Designing an antibody Fv against a MarR family regulator

The target is a MarR family transcriptional regulator from Desulfovibrionaceae, possibly a single domain of it: MRDFDDVMPLFMTLGAVLTTFARIERRPVDFGLGVTLYPAEVHMLSALDLAGGAGVTGLAASCGVTKGAVSQMVKRLAAKGLVAREPDEPRGRVVLTPLGQAVSRAHFEFHKAHDREFLDYLRGLSEQDYAVCREMCRRMKAWMEAYPE

The starting Fv, numbered sequentially along each chain, is: VH: DVQLQESGPSLVKPSQTLSLTCSVTGDSIESDLWSWIRKFPGNRLEYMGFVTQEGTTYYNPSLKSRISITRDTSKNQYYLDLNSVTTEDTATYYCANVILGYWGQGTLVTVSA VL: DIVLTQSPATLSVTPGNSVSLSCRASQSVSYYLHWYQQKSHESPRLLIKYASTRHSGIPSRFSGSGSGTDFTLSINSVETEDFGMYFCQQSDELQVTFGGGTKLEIK

All structures and binding outcomes here are computational predictions, presumably reasonable guesses rather than measured results.

What happens if the heavy chain takes E to S at position 30, T to N at 52 and V to I at 98? The modelled interaction gets weaker. The shorter S30 loses the backbone hydrogen bond and packing that E30 had with target R85. N52 bonds to the backbone of target K80 but gives up contact with G81, and heavy E54 lets go of target A79. Position 98 makes no lasting contact either way. The start remains the working design.

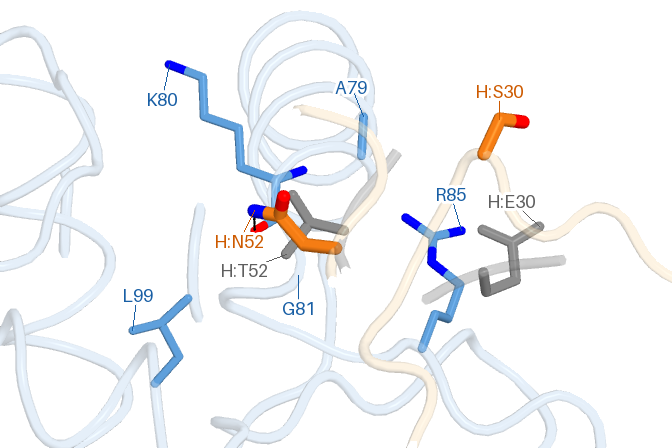
Heavy T to N at 52 and E to S at 30 near target K80, G81 and R85, with old side chains gray, new ones orange and target residues blue. Here and below, any dashes link polar atoms that lie close in one sampled model; some don't hold up in repeat predictions, and the text doesn't count them.

How about heavy E to Y at position 30, L to D at 33 and Q to F at 53, with light E to L at 93? These are expected to hurt badly. The model cannot place the variant reliably, so its contacts are unknown. Heavy L33 lay against target G81 and T97, where burying a charge could be costly.

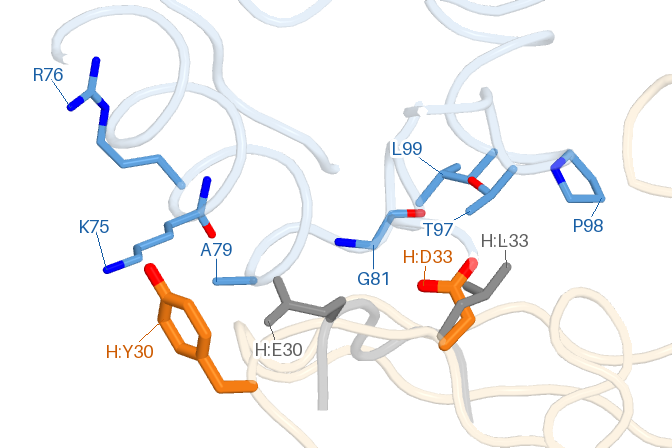
Heavy E to Y at 30 and L to D at 33, overlaid on the earlier pose near target A79, G81 and T97.

What follows from heavy F to L at position 50, T to Y at 56 and L to M at 100, plus light Y to W at 31? The modelled interaction gets much weaker, with no dependable pose. Only heavy F50 had a firm contact, against target L99, and a smaller side chain may cover that hydrophobic residue less well.

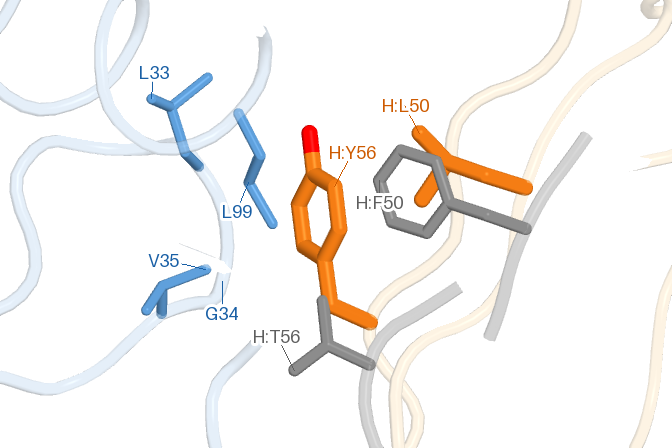
Heavy T to Y at 56 and F to L at 50 near target V35 and L99.

Suppose heavy D goes to F at position 32 and L to Q at 33, and light V to M at 96? A large loss is predicted, and the pose is uncertain. Heavy F32 might crowd target A78 and A79, while Q33 puts a polar amide where leucine met target G81 and T97.

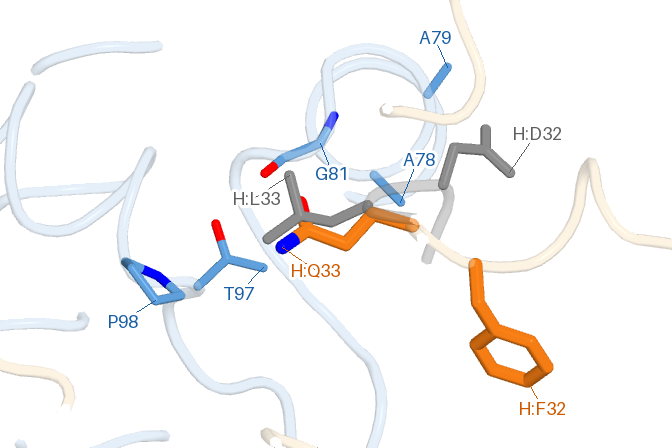
Heavy L to Q at 33 and D to F at 32 near target A78, A79, G81 and T97.

What does heavy L to I at position 33 do alongside light S to D at 91 and D to N at 92? The modelled interaction stays about the same. Heavy I33 keeps target T97 but loses G81. Light D91 retains the backbone bond to target Q101 and adds contact with P98, while N92 trades a salt bridge to target R105 for a hydrogen bond. Gains and losses may cancel, and the working design stays.

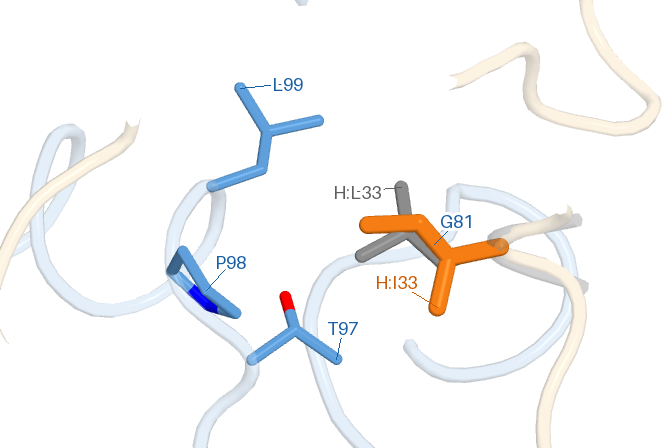
Heavy L to I at 33 near target G81 and T97.

How does the heavy chain fare with F to Y at position 50, I to D at 99 and L to F at 100? The mutations are expected to hurt greatly, and no clear binding mode emerges. Heavy I99 rested on target T97 and P98, a largely nonpolar patch that probably suits aspartate poorly, though the other changes may contribute.

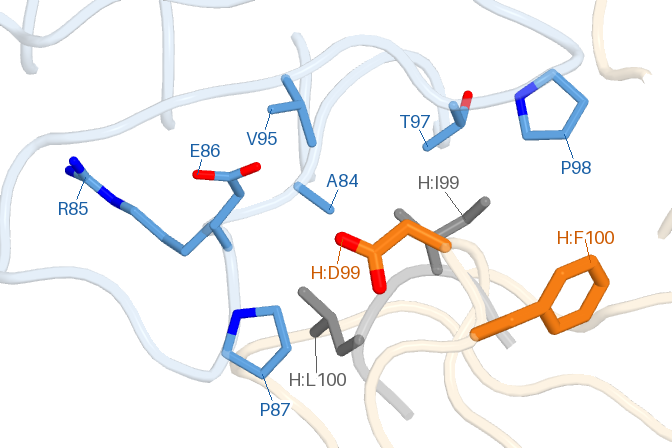
Heavy I to D at 99 and L to F at 100 near target E86, T97 and P98.

What comes of heavy S to Y at position 31 and L to F at 33, with light Y to F at 32 and K to R at 49? Predicted binding weakens. Heavy Y31 loses the contact serine had with target A84, and F33 shifts from target G81 toward P98. Light F32 and R49 preserve the contacts with target Q101 and E86, so the bulkier heavy residues are the likelier cause.

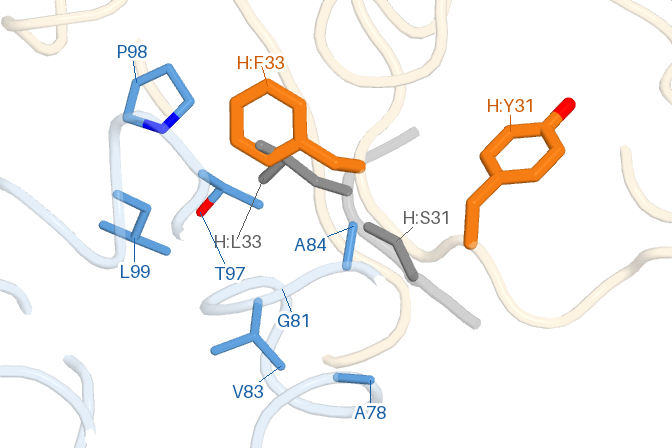
Heavy L to F at 33 and S to Y at 31 near target G81, A84 and P98.

And heavy D to L at position 32 and F to K at 50, with light S to N at 91 and L to P at 94? The modelled interaction gets far weaker, and the Fv cannot be positioned with confidence. Heavy F50 and light L94 both touched target L99, so this round plausibly strips away its hydrophobic cover.

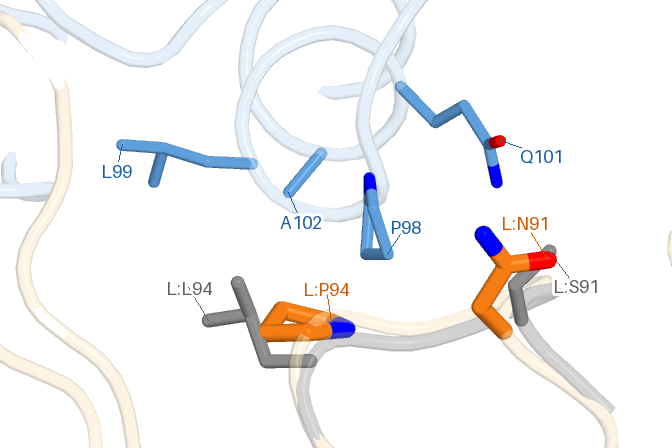
Light L to P at 94 and S to N at 91, superposed on the earlier pose near target P98, L99 and Q101.

What if heavy L to F at position 33 comes with heavy L to T at 100 and light V to T at 96? This is expected to hurt. Heavy F33 keeps target G81 and T97 and adds P98, heavy T100 meets target P87, and light 96 still only grazes target P98. The contacts do not explain the loss.

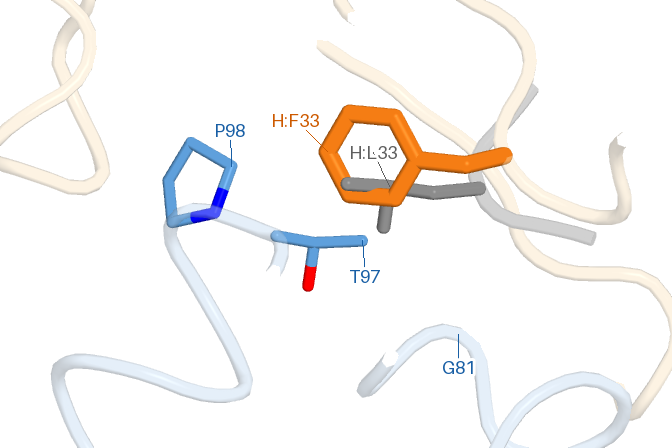
Heavy L to F at 33 beside target G81, T97 and P98.

What does light Y to R at position 31 do alone? Predicted binding is essentially unchanged. Both side chains merely brush target G52, and the start is still the working design.

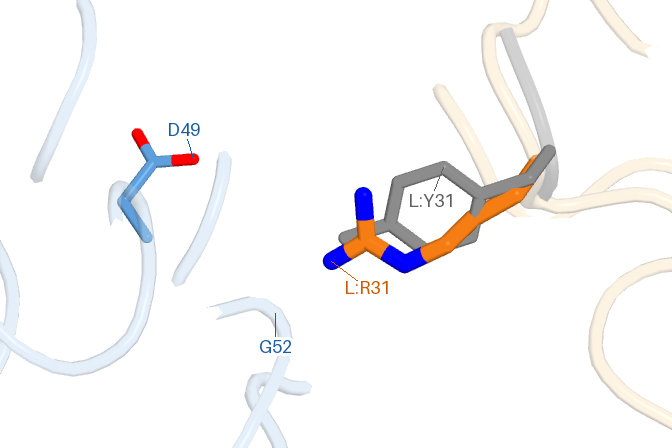
Light Y to R at 31 near target D49 and G52.

What about heavy F to L at position 50 and Y to E at 102, with light S to F at 91? The modelled interaction weakens sharply, leaving no trustworthy pose. The rings that met target L99 and P87 are gone, and a bulky one replaces the serine beside target Q101. Any of these could be responsible.

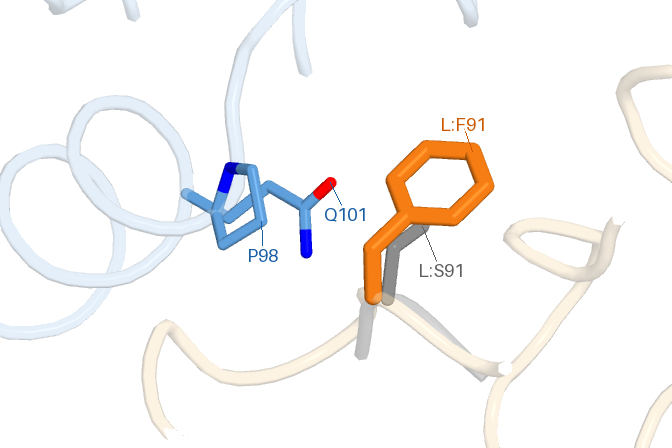
Light S to F at 91, laid onto the earlier pose near target P98 and Q101.

How does light Y to E at position 31 fare alone? The modelled interaction gets stronger, and this becomes the working design. Light E31 has no persistent contact, while heavy I99 gains one with target A84. The benefit may be indirect, as the contacts give no clear reason for it.

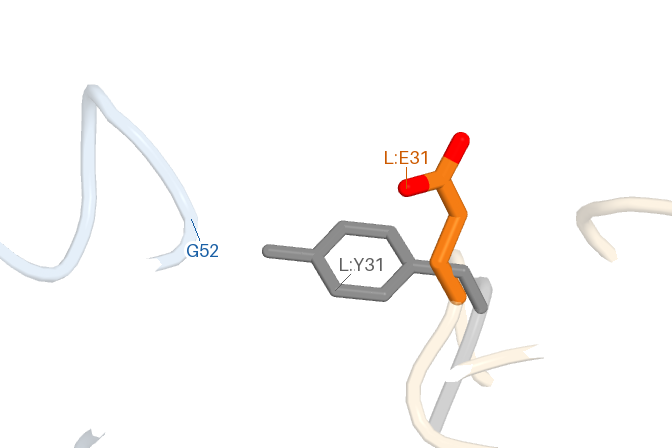
Light Y to E at 31 near target G52.

What happens on adding heavy E to S at position 30 and S to N at 31, with light E to F at 93? The set is expected to hurt and is dropped. Heavy 30 loses its backbone bond and salt bridge to target R85, and heavy 31 and 99 lose target A84. Light F93 gains contact with target R105, apparently too little to compensate.

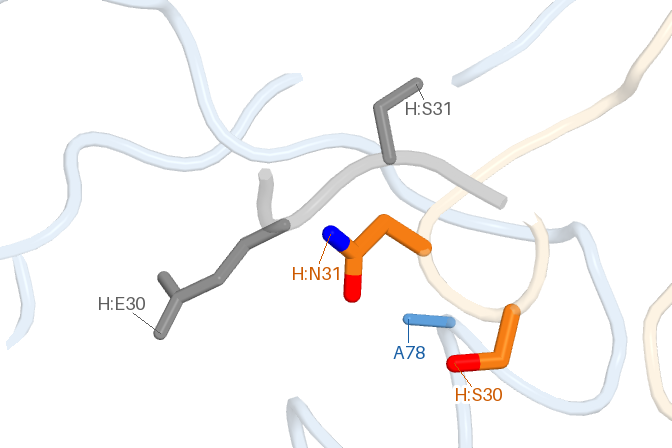
Heavy E to S at 30 and S to N at 31 near target A78, with the old binder laid onto the new pose.

And heavy S to N at position 31 and D to G at 32, with light E to R at 31 and E to F at 93? These are expected to help, and all enter the working design. Heavy N31 now hydrogen bonds to the backbone of target R85, while heavy E30 moves its backbone bond from there to target A79. Heavy G32 keeps the backbone bond to target A78, and losing its side chain may let the loop settle differently. Light R31 and F93 only skim the target. No one mutation can be credited.

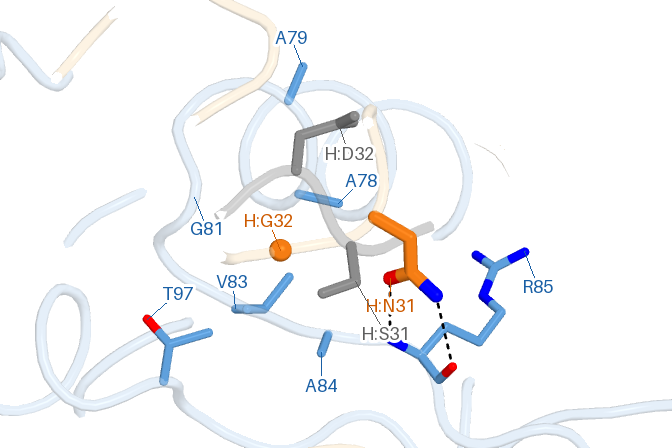
Heavy D to G at 32 and S to N at 31 near target A78, A79, A84 and R85.

What is the effect of heavy Q to Y at position 53, Y to F at 58 and I to T at 99? The modelled interaction strengthens, so all three are carried forward. Y53 lies against target A79 as glutamine did, F58 has no stable contact, and T99 keeps target T97 but releases P98. Heavy N31 and Y102 gain contact with target A84 and P87, although light D92 loses its bonds to target Q101. A smaller residue at 99 may let neighboring loops sit closer, but it is not tested alone.

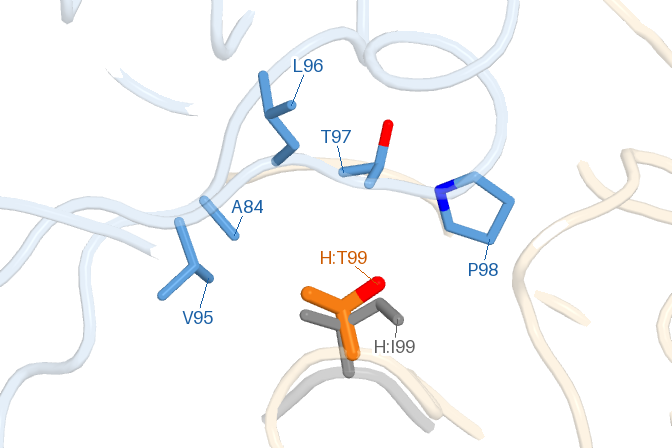
Heavy I to T at 99 near target A84, T97 and P98.

What if heavy N returns to S at position 31 and T to I at 99, and light R to Y at 31? The modelled interaction gets much weaker, and the working design stands. Heavy 31 loses its bond to the backbone of target R85, and heavy G32 its bond to A78. Heavy I99 touches target P98 instead of T97. Light 31 and 32 lose the hydrogen bonds they make to target D49 in the working design. Since light R31 did little alone earlier, these residues may depend on one another.

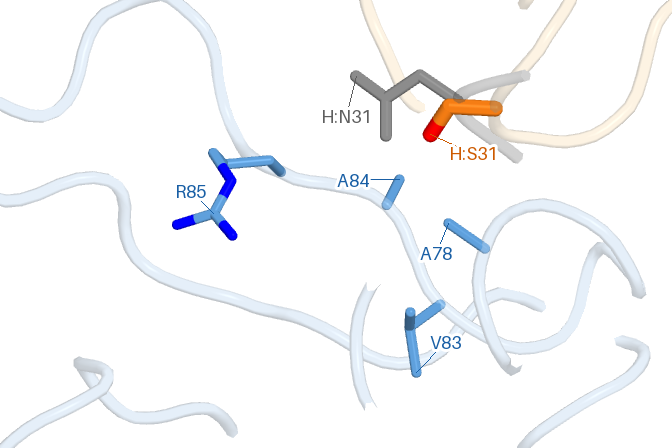
Heavy N to S at 31 near target A78, A84 and R85.

What does heavy L to E at position 100 do alone? It is expected to hurt and is not kept. Leucine lay against target A84 and E86. Glutamate forms a salt bridge and a hydrogen bond with target R85, but heavy N31 loses A84 and R85, and heavy Y102 loses target P87. The new charge pair seems to cost more than it brings.

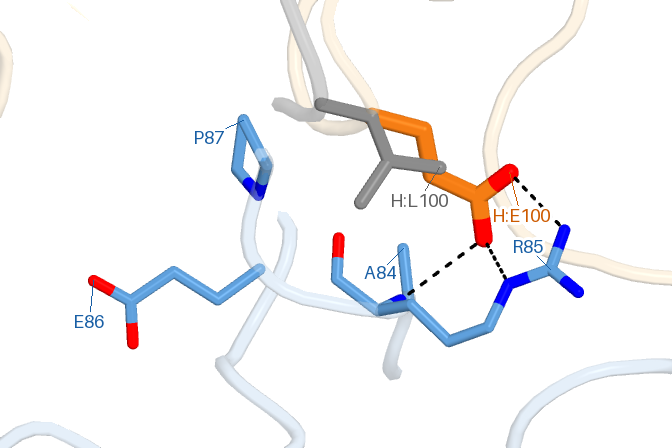
Heavy L to E at 100 near target A84, R85 and E86.

The best design, predicted to bind far better than the start, comes from the round that introduced heavy Y53, F58 and T99: VH: DVQLQESGPSLVKPSQTLSLTCSVTGDSIENGLWSWIRKFPGNRLEYMGFVTYEGTTFYNPSLKSRISITRDTSKNQYYLDLNSVTTEDTATYYCANVTLGYWGQGTLVTVSA VL: DIVLTQSPATLSVTPGNSVSLSCRASQSVSRYLHWYQQKSHESPRLLIKYASTRHSGIPSRFSGSGSGTDFTLSINSVETEDFGMYFCQQSDFLQVTFGGGTKLEIK

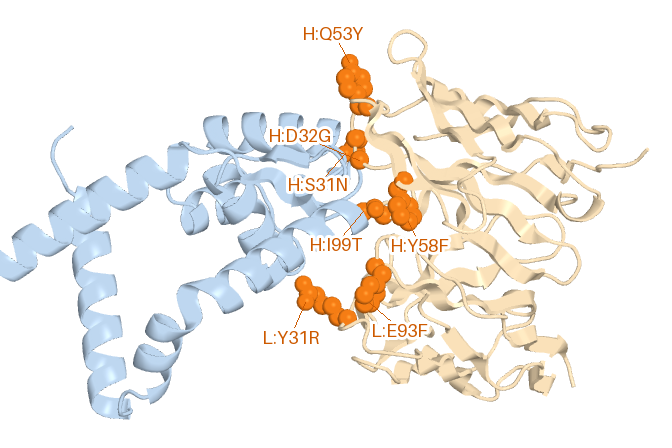
The final complex, with the target pale blue, the binder pale orange and side chains that differ from the start as orange spheres.

The predictions favor hydrophobic cover for target T97, P98 and L99 from an aliphatic heavy 33, an aromatic heavy F50 and light L94. They favor hydrogen bonds to the exposed backbone of target A78, A79 and R85 from heavy E30, N31, G32 and E54, with heavy Y53 against A79. A compact heavy T99 suits target T97, and heavy L100 and Y102 suit target A84, E86 and P87. Around the edge, light K49 pairs with target E86 and E89, light D92 with R105, and light R31 and Y32 bond to D49.

The predictions disfavor an added charge at heavy 100. Replacing heavy E30 or F50, putting bulk at heavy 31 or 32, or making heavy 33 polar or aromatic also looks risky, though these were only tried in combination with other mutations.